Mutating a minibinder against a bacterial ArsR/SmtB family transcription factor

The target is a bacterial metalloregulator, an ArsR/SmtB family transcription factor.

Target sequence: MQNEAALFKVLSDQTRLRMAVLLASHGETCVCRLAEALDEPDYKVSRHLGIMRSSGMVEARREGTWMYYKLVEPRHRLEECLQGCFRDCLAKHKTIKADMNRLEKATCAK

Starting binder: NKKKKKKQKKILKKFEKYVIENIPSPLLFLLFKSLYRRLFPATDKKAKKIFEKYKKLYKKAKKAQ

This is the structural model for those sequences.
Amino acid sequence: MQNEAALFKVLSDQTRLRMAVLLASHGETCVCRLAEALDEPDYKVSRHLGIMRSSGMVEARREGTWMYYKLVEPRHRLEECLQGCFRDCLAKHKTIKADMNRLEKATCAK
Amino acid sequence: NKKKKKKQKKILKKFEKYVIENIPSPLLFLLFKSLYRRLFPATDKKAKKIFEKYKKLYKKAKKAQ
């Protein structure tokens, strides 16, 4: 990650922050399940993930026609602390609990 | 150690800007509080004073919407 300000700007968007917390709590996840978790269209979620990828926050893996995303392994203390905050604090918030419930129930039936 | 804490304080100041600009955002405020406590665990009294300041700003912004 090049710049702390860029990281905070990325996380200042509610949708991207929700996704960061879901990825920290659930682990590697495909676009479809994230879209169902957030109740948002796939294309909007993909665009947000692209922004997060460009910032160095997530990495992508292609498996067939599916794109999977996960948080990059923390490279320094700030990133370690952020990911800890996602798992240990934000994951308990009612908004994230609802997102996680939808993620767990996602069928990705297209 | 003293240099490390000065750097962390500058980092939190950059984050503070985005927290203020995005009020009311309960998740972002929660992230700020959680991150502050992880970076400065020995400053609970100072942290509490800072958090009360932002709670007031949050309540004011929520009422305006």

However plausible they look, the structures and binding effects here are computed predictions, not measurements.

Round 1. If we swap in L28F and L31I, does the binder hold onto the target any differently? Result: Yes, it is predicted to hold far less well, and the starting design remains the current lead. On the binder's second helix, Leu28 rests against target Ser12 and Leu17, while Leu31 meets target Leu82, Cys85, Phe86 and Leu90. The variant has no reliable placement. Both replacements are hydrophobic, so shape may be the problem, though neither can be singled out.

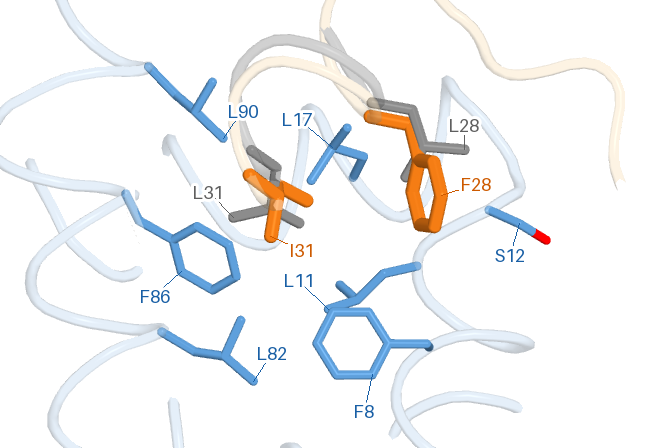
L28F and L31I near target Ser12, Leu17, Leu82, Phe86 and Leu90, with old side chains gray, new ones orange and target residues blue. In every panel, a dashed line is a polar contact in that particular model; only those that persist from model to model count as bonds in the text.

Round 2. Are F15I, Y18Q and L30F worth making? Result: Probably not; binding is predicted to fall sharply. The binder's first helix presses Phe15 and Tyr18 against target Phe8, and its second lays Leu30 against target Cys89, Leu90 and His93. No convincing complex emerges after the change. Removing the rings beside Phe8 could be costly, as could the added bulk at position 30.

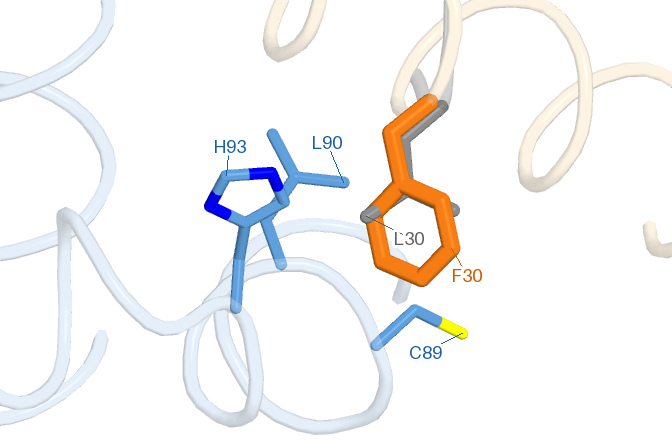
L30F with target Cys89, Leu90 and His93.

Round 3. If I introduce L27F and L35W, does binding go down? Result: Yes, it is predicted to drop steeply. Binder Leu27 lies against target His93, Thr95 and Ile96. Further along the second helix, Leu35 nestles among target Phe8, Leu78, Cys81, Leu82 and Cys85. The variant cannot be positioned with confidence, perhaps because one or both rings need more room than the leucines do.

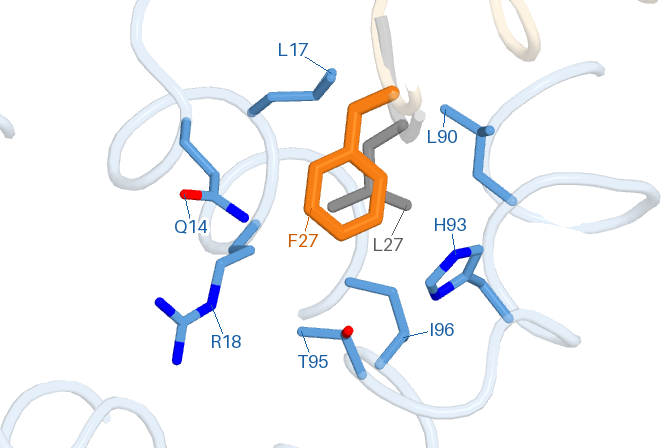
L27F with target Leu17, Leu90, His93, Thr95 and Ile96.

Round 4. Do F15A, R38S and L39R help or hurt? Result: They hurt badly in the prediction, and the binding mode becomes uncertain. Alanine lacks the ring that binder Phe15 sets against target Phe8. Serine cannot reproduce Arg38's salt bridge to target Asp88 and is probably too short for its hydrogen bond to the target's Gly84 backbone. L39R puts a charge where leucine touches target Cys81. Any of these could contribute.

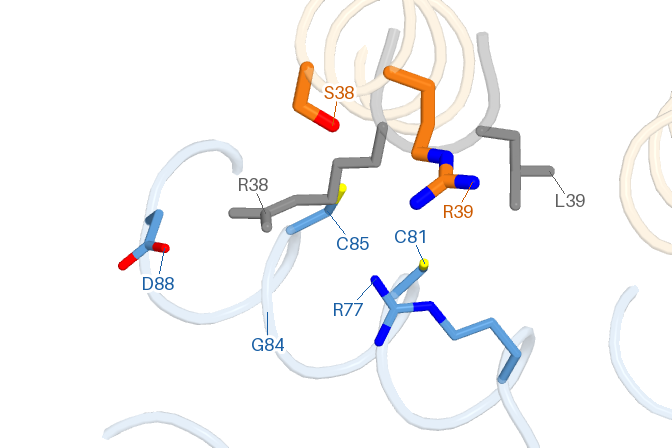
R38S and L39R with target Cys81, Gly84, Cys85 and Asp88.

Round 5. With P26D, does the binder hold on any differently? Result: Not really; predicted binding is about the same, so the mutation is not kept. Pro26, in the binder's second helix, only grazes target His93, and aspartate does likewise. Neighboring Leu27 trades target Thr95 for Leu17 and Leu90 without evident benefit.

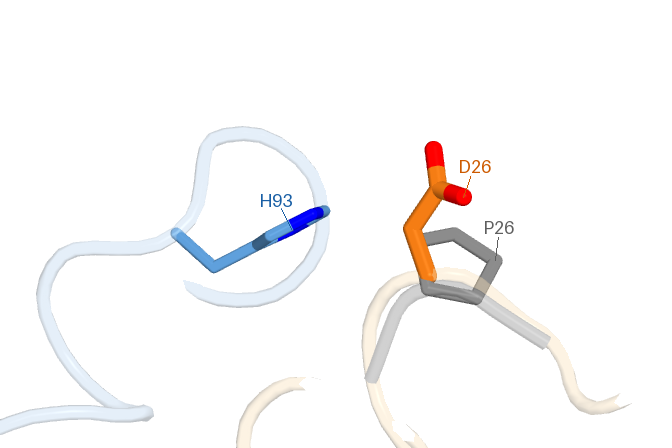
P26D beside target His93.

Round 6. Is it worth trying K7R, F15Y and L31N? Result: Probably not; a large loss of binding is predicted, with no dependable bound structure. Binder Lys7 only brushes target Glu4, and arginine preserves its charge. Tyrosine adds a hydroxyl to the ring facing target Phe8. Asparagine brings a polar amide to Leu31's oily site by target Leu82 and Phe86, which makes it a likely, though unproven, culprit.

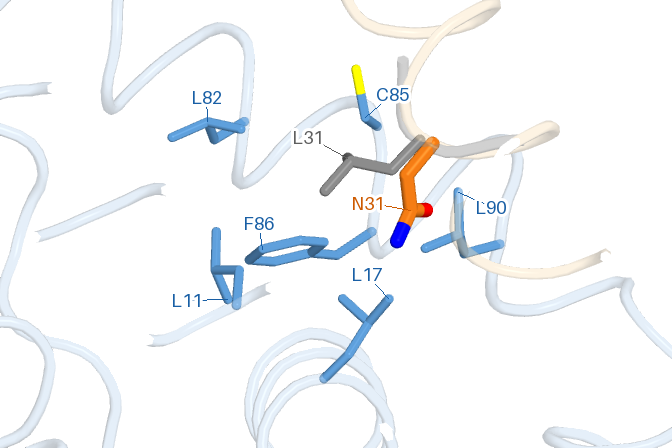
L31N, overlaid on the earlier design's pose, with target Leu82, Cys85, Phe86 and Leu90.

Round 7. If I introduce N22K, does binding go down? Result: No, it is predicted to hold steady, and the current lead stays. Asn22, in the loop after the binder's first helix, makes only glancing contact with target Ser12, as does lysine. Binder Tyr18 loses touch with Ser12, and Leu27 shifts as in round 5. The new charge appears to find no partner.

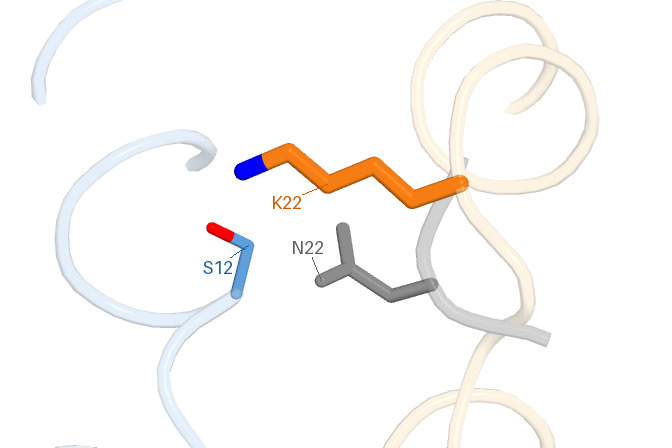
N22K beside target Ser12.

Round 8. Do I11F, L31K and S34I help or hurt? Result: They hurt, with far weaker binding predicted and no trustworthy placement. Ile11, on the binder's first helix, contacts target Glu4, Phe8 and Leu78, while little Ser34, on the second, sits against target Cys85 and Cys89. Enlarging either might cause crowding. Lysine at position 31 would also push a charge into a hydrophobic patch, where shedding its water is expensive.

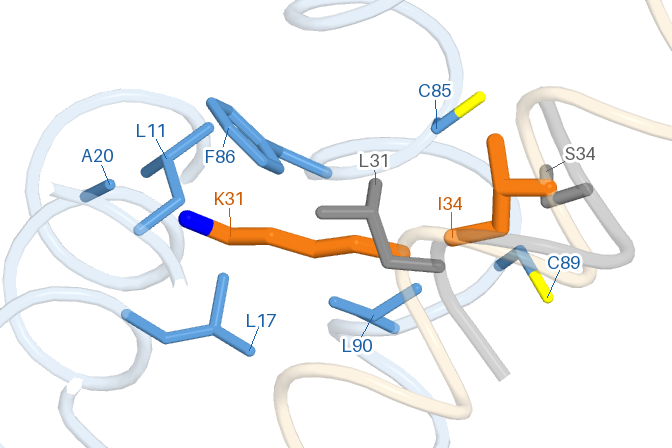
L31K and S34I, overlaid on the earlier design's pose, with target Cys85, Phe86, Cys89 and Leu90.

Round 9. If we swap in L30Q, does the binder's hold change? Result: Not really; it is predicted to stay much as before, and the mutation is set aside. Glutamine keeps leucine's contacts with target Cys89 and Leu90, gives up His93, and hydrogen-bonds to the Cys89 backbone. That bond may offset the lost hydrophobic contact, suggesting that this second-helix position tolerates a polar tip.

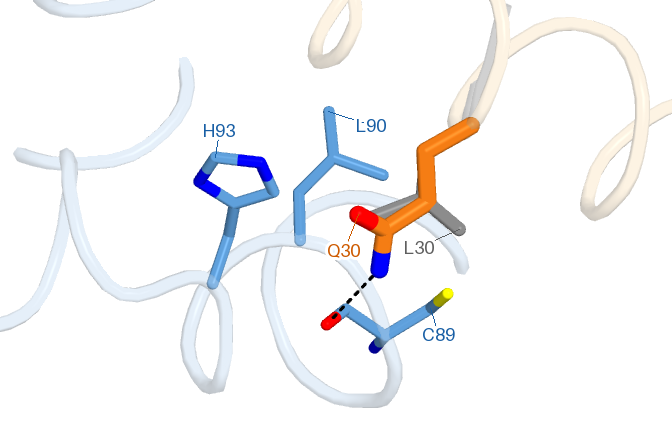
L30Q with target Cys89, Leu90 and His93.

Round 10. Are E16I, Y18E and K63A worth making? Result: Probably, yes. A gain in binding is predicted, and this variant becomes the current lead. Binder Tyr18 touches target Phe8, Lys9 and Ser12, whereas Glu18 lies against Ala5 and Phe8. Position 16 in the first helix and position 63 in the third have no lasting contact with the target before or after. Leu27 shifts again, but it also does so in neutral rounds. The contacts do not explain the gain, which belongs to the mutations as a group.

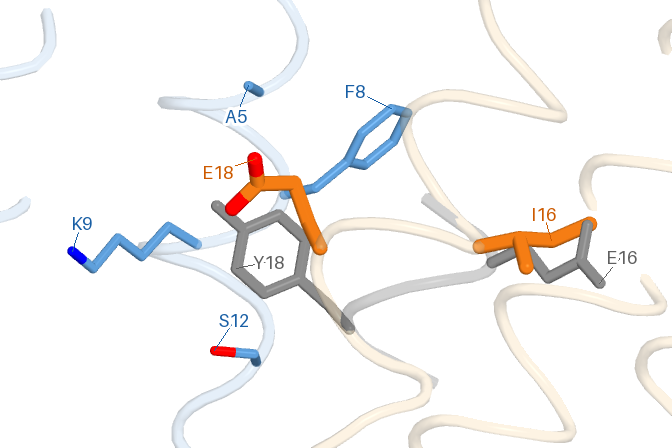
Y18E and E16I with target Ala5, Phe8, Lys9 and Ser12.

Round 11. If I now introduce P26D with L57E, does binding go down? Result: No, it is predicted to go up, and both mutations join the current lead. Where proline merely skims target His93, binder Asp26 now rests against it and forms a hydrogen bond. Binder Val19, Asn22 and Ile23 gain contact with target Ser12, while Leu27 lets go of target Leu17, Leu90 and Ile96. Position 57, in the third helix, stays clear of the target. The new bond may help, but P26D alone is neutral in round 5, so L57E or the round 10 mutations may matter too.

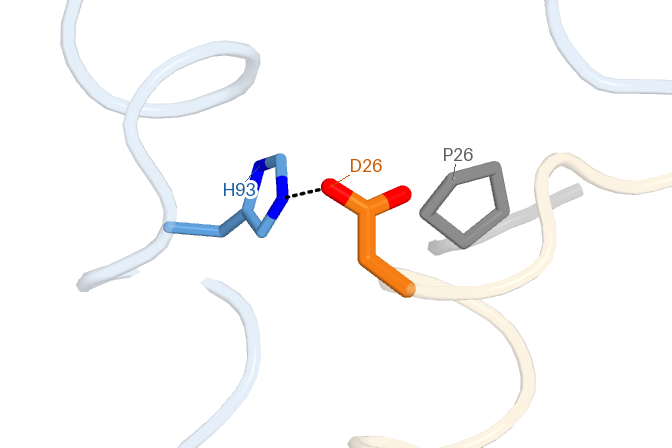
P26D next to target His93.

Round 12. Do F15M and D26Q help or hurt? Result: Neither, according to the prediction, so the current lead stands. Binder Met15 takes over phenylalanine's contact with target Phe8. Gln26 keeps the hydrogen bond to target His93, though with less packing. This suggests that position 15 can do without a ring and position 26 without a charge.

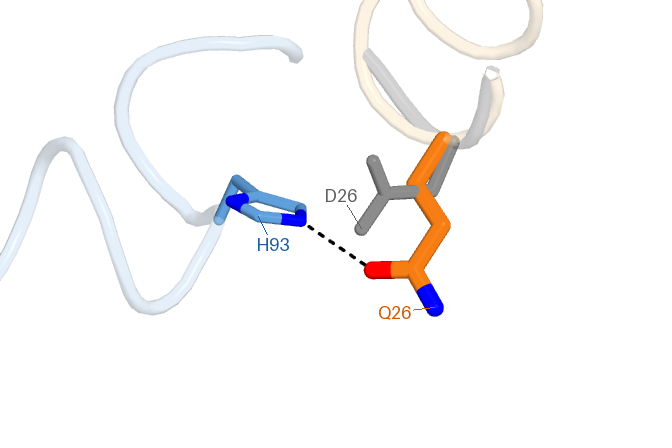
D26Q beside target His93.

Round 13. With L27N, does the binder hold on any differently? Result: Yes, it is predicted to lose much of its hold. In the current lead, binder Leu27 leans on target His93, and with asparagine there the complex has no well-defined arrangement. Since this mutation comes alone, the position evidently matters more than its modest contact implies. A short amide probably cannot replace leucine's nonpolar surface.

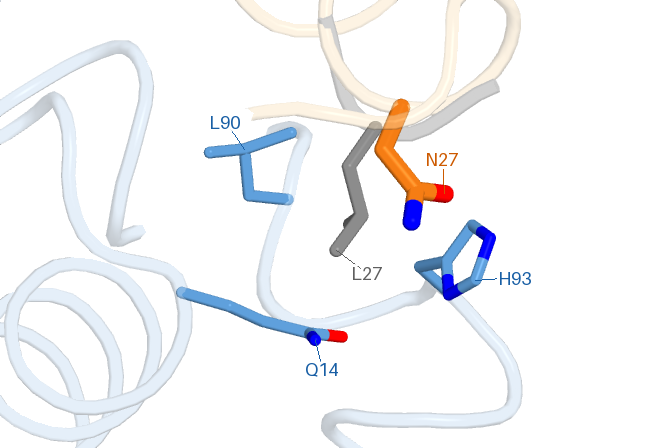
L27N, overlaid on the earlier design's pose, with target Gln14, Leu90 and His93.

Round 14. Is L35D worth it? Result: Probably not; binding is predicted to fall a long way. Binder Leu35 sits against target Leu82 and Cys85, and the aspartate variant cannot be placed reliably. The likely reason is that it removes hydrophobic packing and leaves a negative charge in nonpolar surroundings.

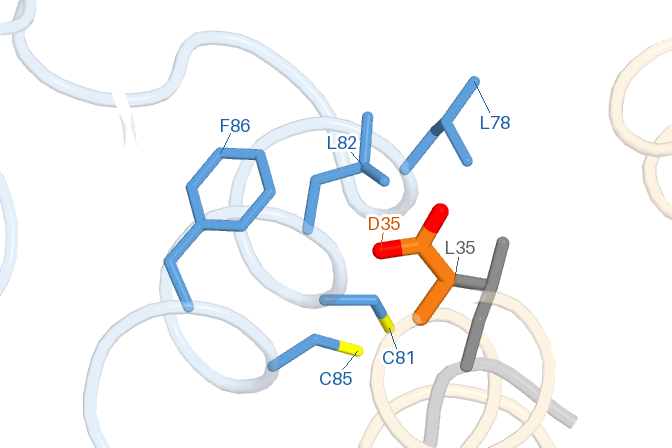
L35D, overlaid on the earlier design's pose, with target Leu78, Cys81, Leu82, Cys85 and Phe86.

Round 15. If I introduce K14V, does binding go down? Result: No, it is predicted to rise, and Val14 is carried into the current lead. Lys14, on the binder's first helix, forms a salt bridge with target Glu4 and touches Phe8. Valine gives up the bridge but fits against target Met1, Ala5 and Phe8, while binder Lys10 and Ile11 also reach Met1. Compact hydrophobic packing seems worth more here than the charge pair, perhaps because water competes for charges at a protein's surface.

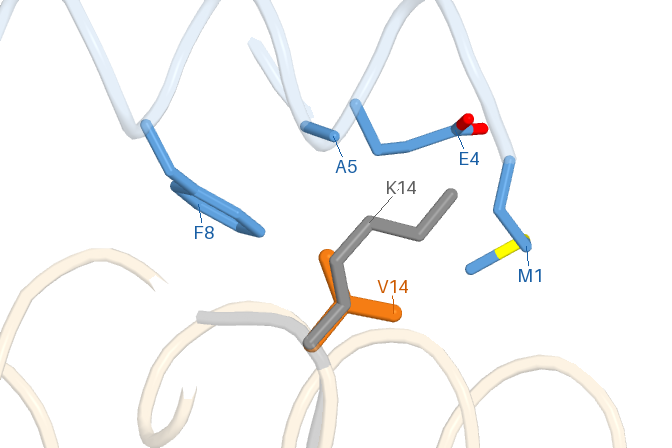
K14V with target Met1, Glu4, Ala5 and Phe8.

Round 16. Does K17E help or hurt? Result: Neither; predicted binding is about level, and Lys17 stays. This position on the binder's first helix makes no consistent contact with the target as lysine or glutamate, which probably explains why reversing its charge does so little.

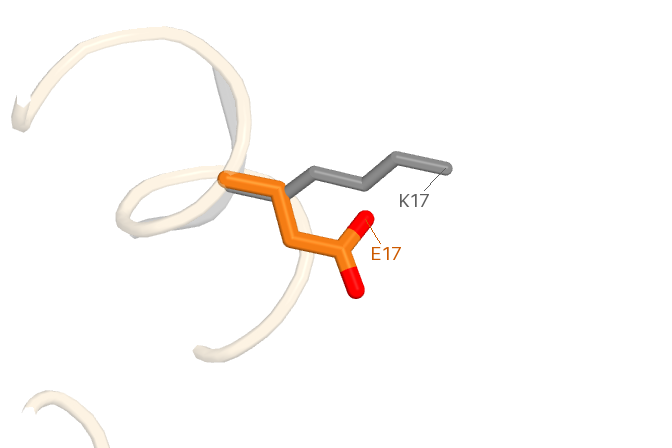
K17E, with no target residue near enough to be drawn.

Round 17. If we swap in V14S, N22I and L35I, does the binder's hold change? Result: Yes, it is predicted to weaken greatly, leaving no credible bound structure. Serine takes away Val14's nonpolar surface beside target Met1, Ala5 and Phe8. Isoleucine cannot make the side-chain hydrogen bond that binder Asn22 now offers target Ser12. L35I moves the branch point of a side chain fitted against target Phe8, Leu82 and Cys85. These effects cannot be separated.

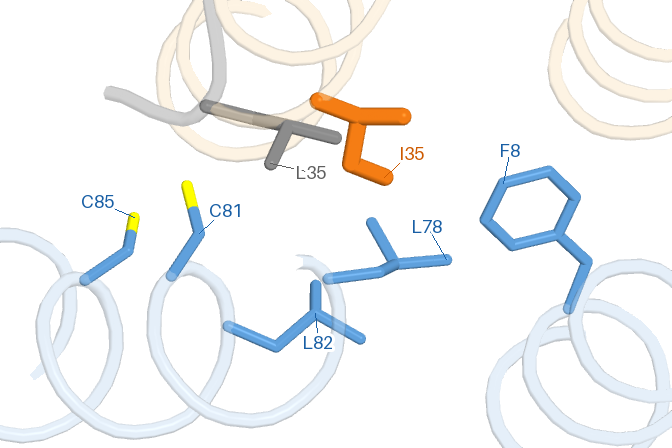
L35I with target Phe8, Leu78, Cys81, Leu82 and Cys85.

Round 18. Are I11Y and E57Y worth making? Result: Probably not; much weaker binding is predicted. Binder Ile11 touches target Met1, Glu4, Phe8 and Leu78, but tyrosine retains only Glu4 and Leu78. Binder Glu18, Val19 and Ile23 also part from target Lys9, Phe8 and Ser12, respectively, although Leu27 gains contacts. The larger ring may unsettle the first helix. Position 57 remains away from the target, but an indirect effect is possible.

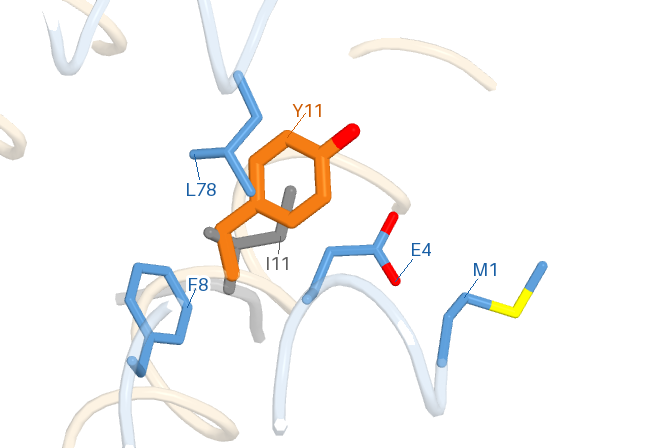
I11Y with target Met1, Glu4, Phe8 and Leu78.

Round 19. If I introduce E18I, does binding go down? Result: No, it is predicted to hold steady, so Glu18 stays. In the current lead, this binder residue lies against target Ala5, Phe8 and Lys9 and makes a backbone hydrogen bond to Ser12. Isoleucine does all the same things, suggesting that the negative charge is dispensable.

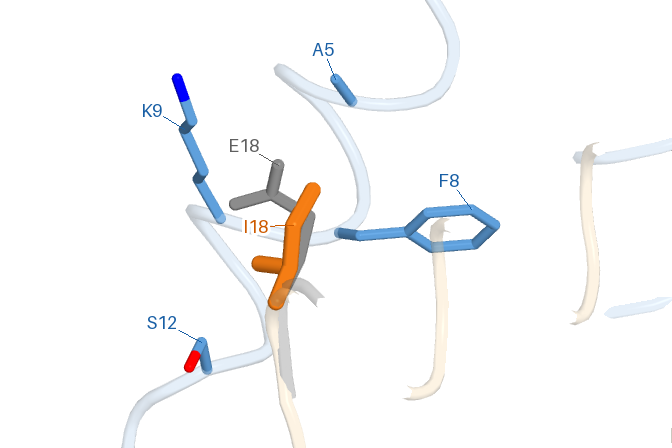
E18I with target Ala5, Phe8, Lys9 and Ser12.

The best design overall comes from round 15 and carries K14V, E16I, Y18E, P26D, L57E and K63A. Its interface is modelled with confidence, and it is predicted to bind far better than the starting design.

Final binder: NKKKKKKQKKILKVFIKEVIENIPSDLLFLLFKSLYRRLFPATDKKAKKIFEKYKKEYKKAKAAQ

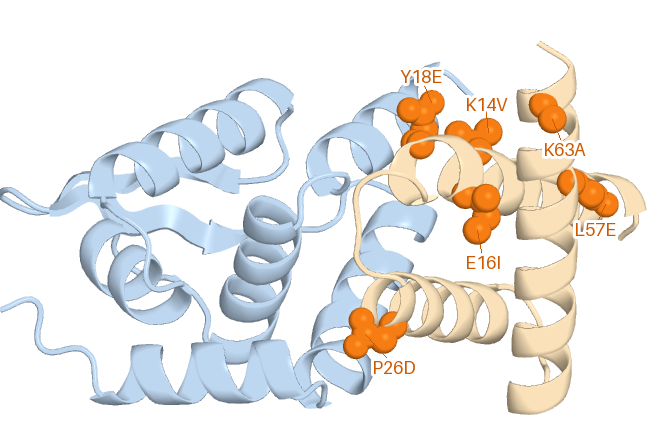
The whole final complex, with the target pale blue, the binder pale orange and side chains that differ from the start as orange spheres.

What does this target want from a binder? The predictions favor two helices bearing well-fitted hydrophobic side chains. On the first, Ile11, Val14 and Phe15 gather around target Phe8, with Ile11 and Val14 also reaching Met1. Valine is favored over lysine at position 14, methionine appears acceptable at 15, and glutamate or isoleucine serves at 18. On the second, the predictions favor leucine at 27, against target His93, and at 31 and 35, along the surface formed by target Leu82, Cys85, Phe86 and Leu90.

Polar groups fit around this core: binder Asn22 at target Ser12, aspartate or glutamine at 26 for target His93, and Arg38 at target Gly84 and Asp88. Position 30 accepts leucine or glutamine.

The clearest things to avoid are asparagine at 27 and aspartate at 35, each predicted to be very damaging alone. Rings at 11, 27, 28, 30 or 35, replacements for Leu31, extra bulk at Ser34 and removal of Arg38 also look risky, though that evidence comes only from combined mutations.